Design review: a minibinder against a STAS domain-containing protein from Megamonas

The target is a STAS domain-containing protein from Megamonas, and the binder is a minibinder of 82 residues.

Target sequence: MQITKTKDEKKPNMDCVNLLTSVLIYYPEISKISIEPDEKIYINYIIQKILTDEKIEKTRTLLEECLKSYHYLEKTQVECDEVKVNIEEKATFITIKRDMKTFSHGELRLINTLINEEFGELLIMDTDKIPMIDSTMLAQMDLIDTMFASLKINPVVEKMIGIREAGRVIVFNK

Starting binder sequence: RKYTREEVIEIADEVERILEEEYGVDLSQYILVYIFTSPSGLYTEEEVRRFLNDLVDGALYGKFTPEPDPNLNLNVLIFPRR

Every structure and every verdict on binding below is computed, not measured, so whether any of these designs really binds is unknown.

The starting design is the incumbent for the opening mutant, which carries two swaps: lysine 2 to glutamate and aspartate 54 to alanine. Lys2, in the N-terminal loop, rests against the target's Lys174; Asp54, in the second helix, has no steady contact with the target. Should both swaps be adopted, the target is predicted to be held equally tightly, and the incumbent stays. Glu2 still lies against Lys174, while the binder's Tyr3 and Phe79 pick up contacts with the target's Asn173 and Thr136. Glutamate's charge should suit a lysine neighbor, but no net benefit is predicted for the pair.

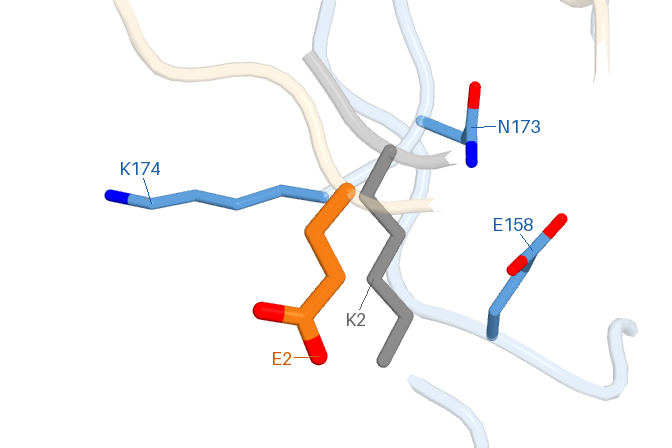
Lysine 2 to glutamate, with the old side chain in gray, the new one in orange and the target's Glu158, Asn173 and Lys174 in blue. In every panel, a dashed line is a polar contact in that particular model; the discussion ignores those that don't recur across predictions.

The next mutant pairs asparagine 53 to aspartate with aspartate 54 to alanine, both in the second helix and both at positions without steady target contact. Binding was evaluated computationally for the pair, which neither helped nor hurt it; the incumbent stays. The modelled pose shifts, bringing the binder's Phe51 onto the target's Ile3 and Leu55 onto Met1, and Glu67 gains a backbone hydrogen bond to Gln2. Ala54 itself only grazes Met1. These extra contacts come with no predicted gain.

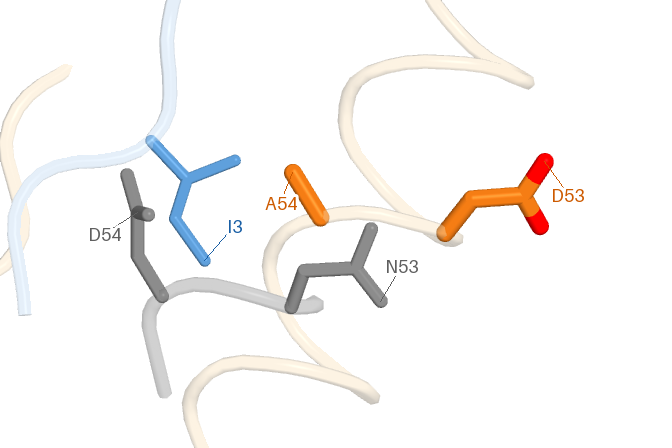
Aspartate 54 to alanine and asparagine 53 to aspartate, with the old binder laid onto the new pose and the target's Ile3 drawn.

Tyrosine 3 to isoleucine changes the N-terminal loop. Tyr3 lies against the target's Phe172 and pairs backbone to backbone with Asn173. The model says this swap strengthens the interface with the target, and the mutant becomes the incumbent. Yet Ile3 makes only light contact with Phe172, Asn173 and Lys174, and the binder's Arg1 loses its backbone hydrogen bond to Asn173. The contacts do not explain the gain; perhaps a smaller, purely greasy side chain simply suits this spot better.

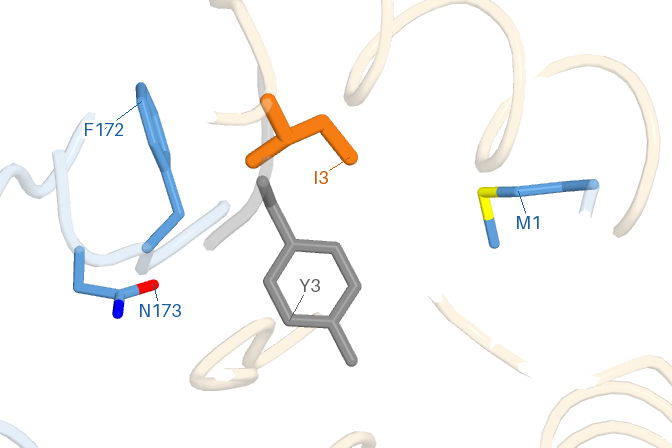
Tyrosine 3 to isoleucine, with the target's Met1, Phe172 and Asn173 drawn.

Tyrosine 43 to tryptophan falls in the loop before the second helix, where Tyr43 has no steady target contact. Bottom line on this swap: poorer predicted binding, so the incumbent stays. Trp43 does settle against the target's Ile3, and the side chain of Lys2 gains a hydrogen bond to the backbone of Lys174. Neither new contact explains the loss.

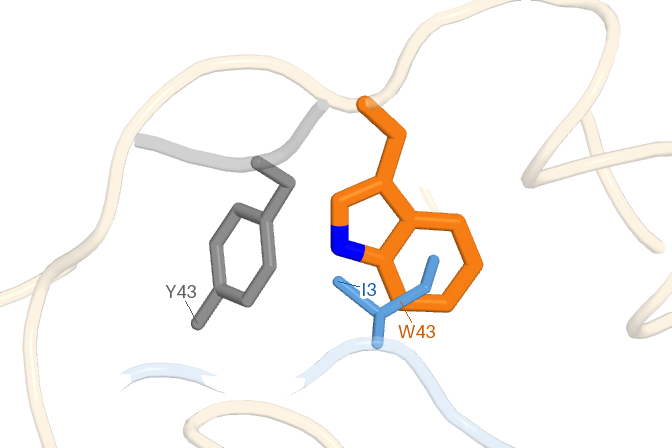
Tyrosine 43 to tryptophan, with the old binder laid onto the new pose and the target's Ile3 drawn.

Valine 33 to leucine sits in the binder's first strand, where Val33 lies against the target's Thr21 and Val169. Logged against the incumbent, this mutant comes out worse in predicted binding and is dropped. Leu33 keeps both contacts, so the list of neighbors shows no difference. Leucine is larger than valine, and a likely reason is that the extra bulk fits less well here.

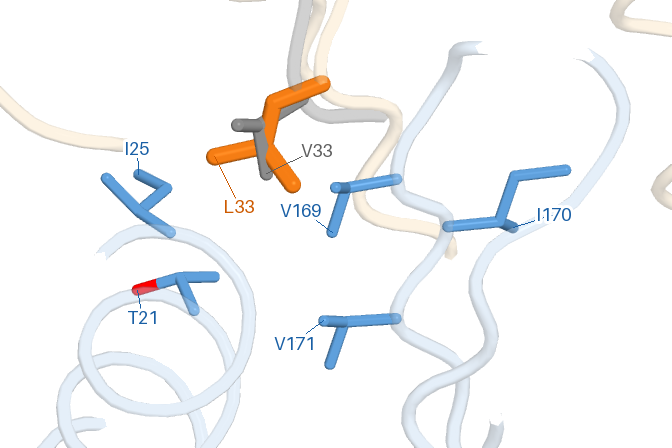
Valine 33 to leucine, with the target's Thr21, Ile25, Val169, Ile170 and Val171 drawn.

Isoleucine 11 to threonine is in the first helix, at a position with no steady target contact. The expected effect of this swap on affinity is detrimental, and the incumbent stays. Thr11 has no steady contact either, so the interface offers no explanation. Threonine is smaller and more polar, and the loss of greasy bulk may matter within the binder itself, though that is only an inference.

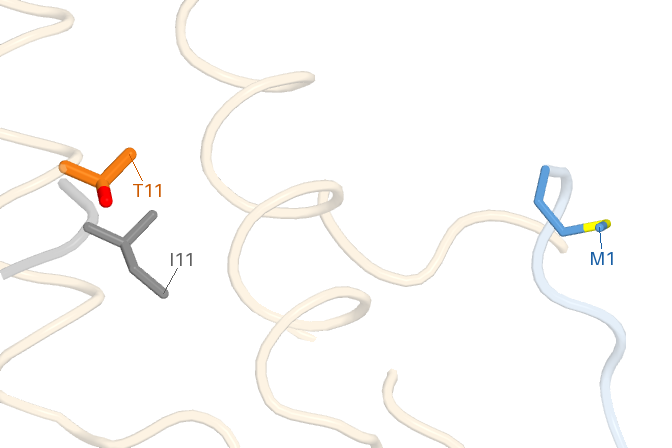
Isoleucine 11 to threonine, with the target's Met1 drawn.

Leucine 74 to phenylalanine lies in the second strand, where Leu74 just brushes the target's Ile3. Should this swap be adopted, the target is expected to be held about as tightly as before; the incumbent stays. Phe74 gives up even that light touch. So slight a contact probably had little to contribute.

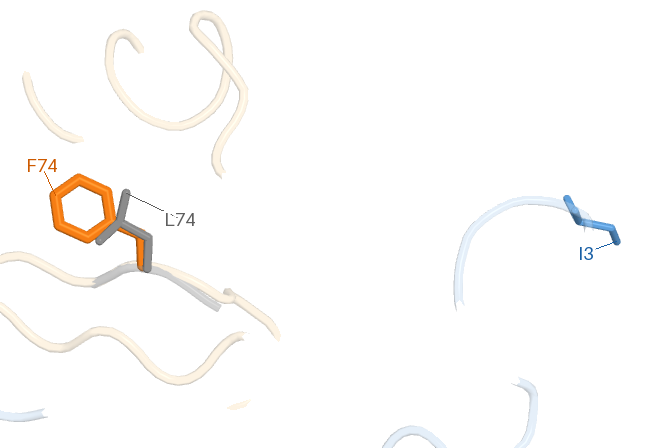
Leucine 74 to phenylalanine, with the target's Ile3 drawn.

Asparagine 71 to tryptophan alters a loop near the target's N-terminal segment, where Asn71 lightly touches Thr6 and Lys11. Binding was evaluated in the model for this swap, which hurt it, so the incumbent stays. The pose shifts: Trp71 lies against Lys11 and makes a backbone hydrogen bond to Thr6, while the binder's Thr37 gains one to Asn173. More contact does not mean better predicted binding here; a large aromatic side chain may be a poor substitute for a small polar one.

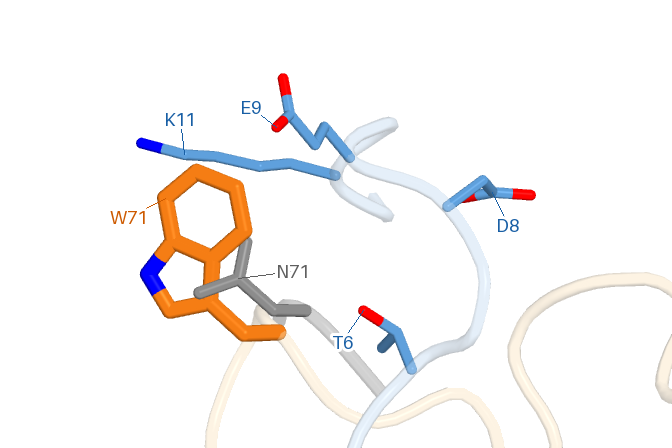
Asparagine 71 to tryptophan, with the target's Thr6, Asp8, Glu9 and Lys11 drawn.

Glutamate 47 to lysine is in the second helix, where Glu47 rests against the target's Ile3. The model says this swap weakens the interface with the target, and the incumbent stays. Lys47 loses the contact with Ile3. The side chain of Lys2 gains a hydrogen bond to the backbone of Lys174, which evidently does not make up for it. Losing the Ile3 contact is a plausible cause.

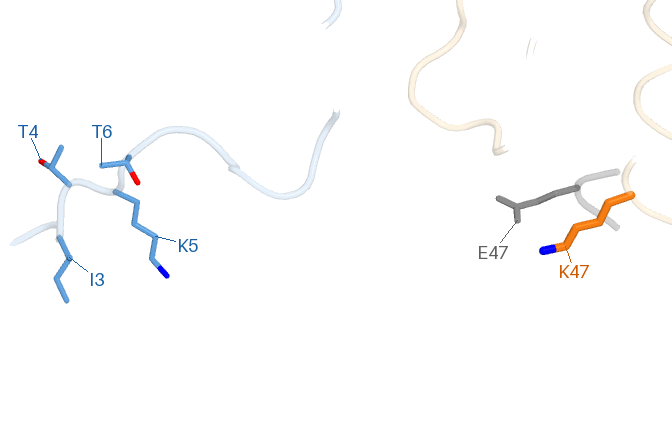
Glutamate 47 to lysine, with the target's Ile3, Thr4, Lys5 and Thr6 drawn.

Glutamate 47 to arginine replaces the same side chain, again starting from its contact with Ile3. Bottom line on this swap: poorer binding is predicted, and the incumbent stays. Arg47 has no steady target contact. Like lysine, it reverses the charge and loses Ile3, so this mutant cannot separate the two effects.

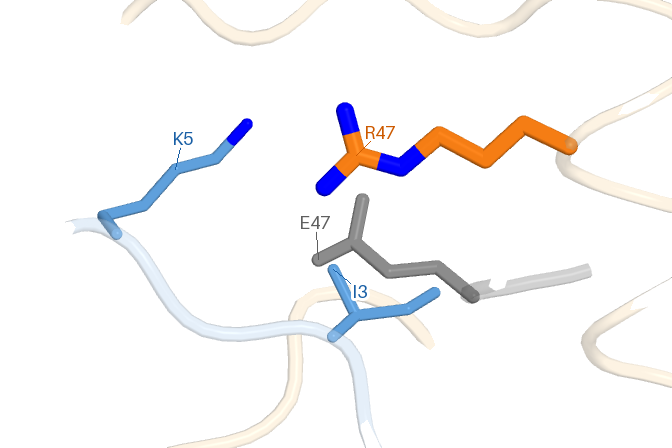
Glutamate 47 to arginine, with the old binder laid onto the new pose and the target's Ile3 and Lys5 drawn.

Glutamate 47 to tryptophan tries an uncharged aromatic at that position. Set against the incumbent, the mutant is worse in predicted binding, and it is not carried forward. Trp47 also finds no steady target contact. Tryptophan brings no positive charge, so charge reversal cannot be the whole story; what all three replacements share is the loss of glutamate and of its contact with Ile3.

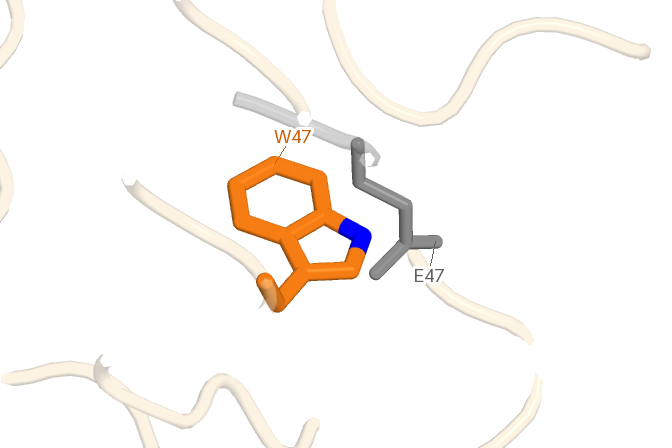
Glutamate 47 to tryptophan, with the old binder laid onto the new pose and no target residue close enough to be drawn.

Isoleucine 31 to leucine is at the start of the first strand, where Ile31 lies against the target's Pro131. The expected effect of this swap on affinity is beneficial, and the mutant becomes the incumbent, keeping isoleucine at position 3. Leu31 still touches Pro131, while the binder's Val33 loses its contact with Thr21. The contacts do not account for the gain. The two side chains are equal in size but differ in shape, so a better fit is possible.

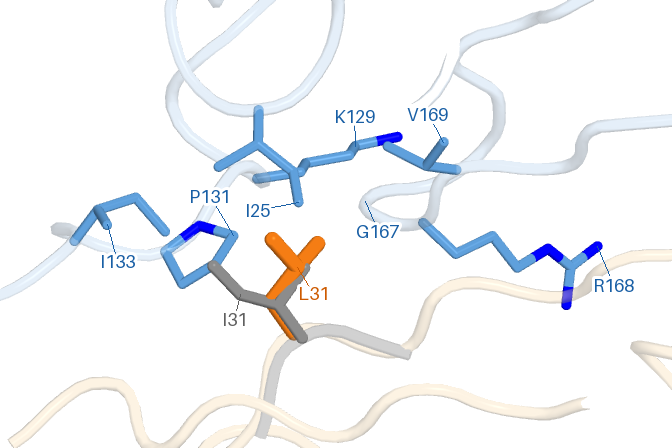
Isoleucine 31 to leucine, with the target's Ile25, Lys129, Pro131, Ile133, Gly167, Arg168 and Val169 drawn.

The next mutant combines isoleucine 3 to tyrosine with threonine 44 to serine. The binder's Ile3 lies against the target's Phe172; Thr44, in a loop, has no steady target contact. Should both swaps be adopted, the target is predicted to be held more weakly, and the incumbent stays. Tyr3 keeps Phe172 and regains backbone pairing with Asn173, and Arg1 also regains a backbone bond there, but Ser38 loses its own. The result agrees with the earlier swap at position 3, though the pair cannot show how much serine 44 contributes.

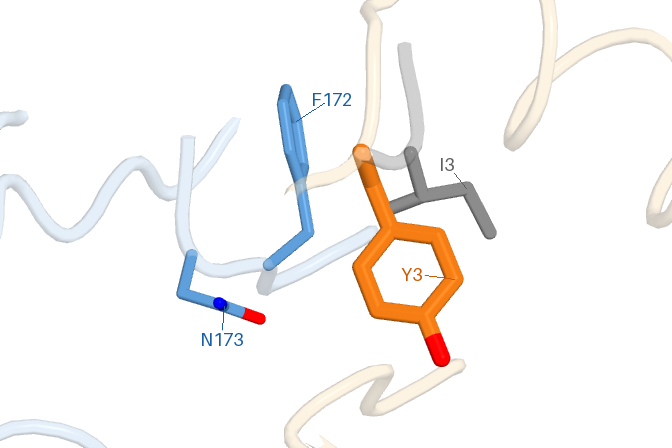
Isoleucine 3 to tyrosine, with the target's Phe172 and Asn173 drawn.

Serine 38 to aspartate is in the loop after the first strand, where Ser38 makes a backbone hydrogen bond to the target's Asn173. Binding was evaluated by prediction for this swap, which hurt it; the incumbent stays. Asp38 only brushes Asn173, and the hydrogen bond is gone. That loss is the likely reason.

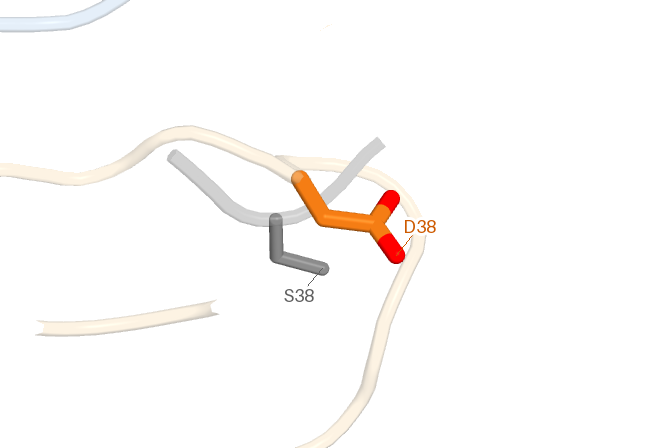
Serine 38 to aspartate, with no target residue close enough to be drawn.

Another mutant joins lysine 2 to arginine with serine 38 to aspartate. Lys2 rests against the target's Lys174, and Ser38 has its backbone bond to Asn173. The model says the pair probably weakens the interface with the target, so the incumbent stays. Arg2 forms a salt bridge with Glu158, and its side chain also bonds to the backbone of Lys174, but Asp38 again loses the bond to Asn173. The new salt bridge does not appear to offset aspartate 38; arginine 2 alone remains untested.

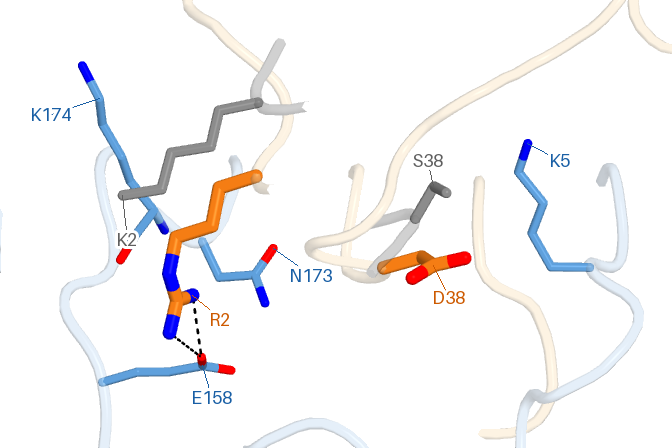
Lysine 2 to arginine and serine 38 to aspartate, with the target's Lys5, Glu158, Asn173 and Lys174 drawn.

Tyrosine 34 to phenylalanine is in the middle of the first strand. Tyr34 lies against the target's Arg168 and Ile170 and pairs through its backbone with Val169 and Val171. Bottom line on this swap: poorer predicted binding, and the incumbent stays. Phe34 keeps all of those contacts. Elsewhere, Asn71 gains a hydrogen bond to Lys11 and Ser38 loses its backbone bond to Asn173. The swap removes only a hydroxyl group, so that polar group may matter, although no listed contact depends on it.

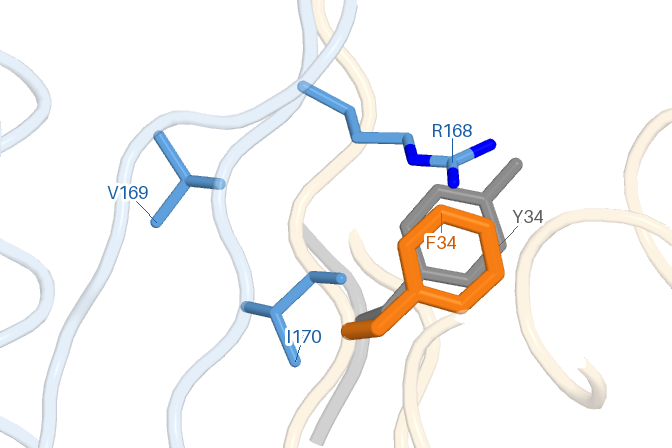
Tyrosine 34 to phenylalanine, with the target's Arg168, Val169 and Ile170 drawn.

Asparagine 71 to leucine returns to the loop position that lightly touches the target's Lys11. Compared with the incumbent, the mutant is far worse in predicted binding and is dropped. The pose shifts, and Leu71 lies against Lys5 instead. Leucine and tryptophan both replace a small polar side chain with a larger, greasier one, which seems ill suited to this lysine-rich edge.

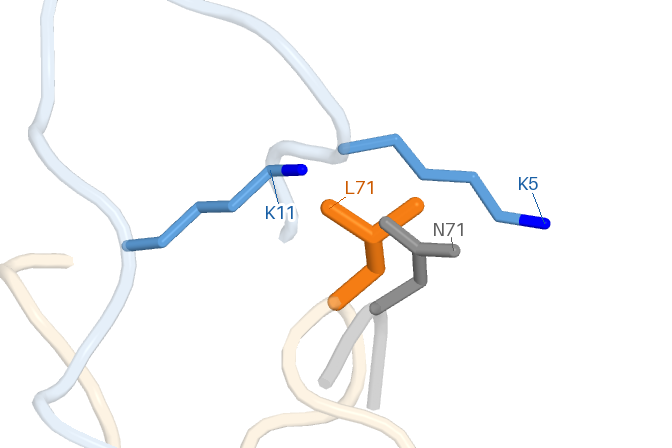
Asparagine 71 to leucine, with the target's Lys5 and Lys11 drawn.

The next mutant carries glutamine 29 to lysine, in the loop before the first strand, and alanine 59 to leucine, in the second helix. Neither original residue has a steady target contact. The expected effect of the pair on affinity is beneficial, and the mutant becomes the incumbent. Neither new side chain reaches the target, but the pose shifts: Leu31 gains Ile25 and Met132, and Leu32 gains Arg168, while Lys2, Arg5 and Val8 lose contacts. The fuller contacts around Leu31 may help, but credit cannot be divided between the two swaps.

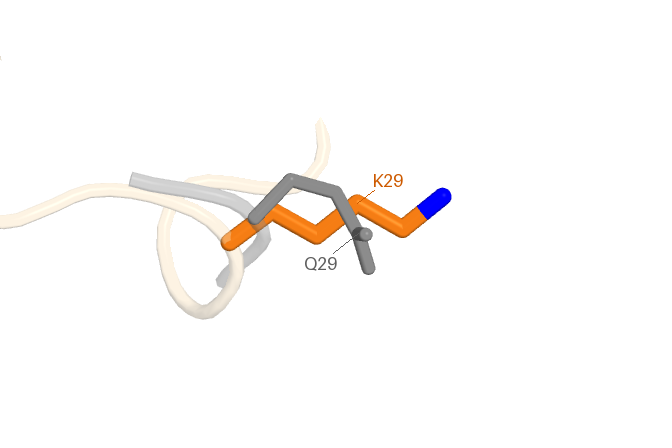
Glutamine 29 to lysine, with no target residue close enough to be drawn.

That mutant is the overall best. It combines isoleucine 3, leucine 31, lysine 29 and leucine 59, and its predicted binding is far better than the starting design's, with a confidently modelled interface.

Best binder sequence: RKITREEVIEIADEVERILEEEYGVDLSKYLLVYIFTSPSGLYTEEEVRRFLNDLVDGLLYGKFTPEPDPNLNLNVLIFPRR

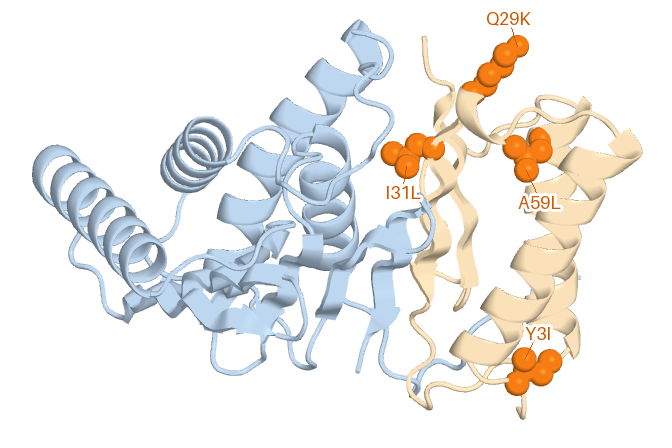
The whole complex, with the target in pale blue, the binder in pale orange and the side chains that differ from the start as orange spheres.

What this target wants, as far as the predictions go, is a well-fitted first strand. Its backbone pairs with the target's Val169, Val171 and Asn173, while its greasy side chains cover Ile25, Met132, Val169 and Phe172. The predictions favor leucine at 31, valine rather than leucine at 33, and tyrosine rather than phenylalanine at 34. Next to the strand, they favor serine at 38, whose backbone bonds to Asn173, over aspartate.

Around this core, charges are matched. The binder's Asp13 and Glu16 meet the target's Arg168, and Arg81 and Arg82 meet Asp126 and Asp134. No swap tested these four, so keeping them is sensible rather than proven. Facing the target's N-terminal segment, the predictions favor glutamate at 47, against Ile3, over lysine, arginine or tryptophan, and a small polar asparagine at 71, beside Lys11, over tryptophan or leucine.

At position 3, isoleucine is favored over tyrosine, even though tyrosine makes more contacts. Positions away from the interface matter too: threonine at 11 and tryptophan at 43 are best avoided, while lysine 29 and leucine 59 are favored only as a pair. Above all, avoid adding bulk or contacts for their own sake, since several swaps here gain contacts and are still predicted to bind worse.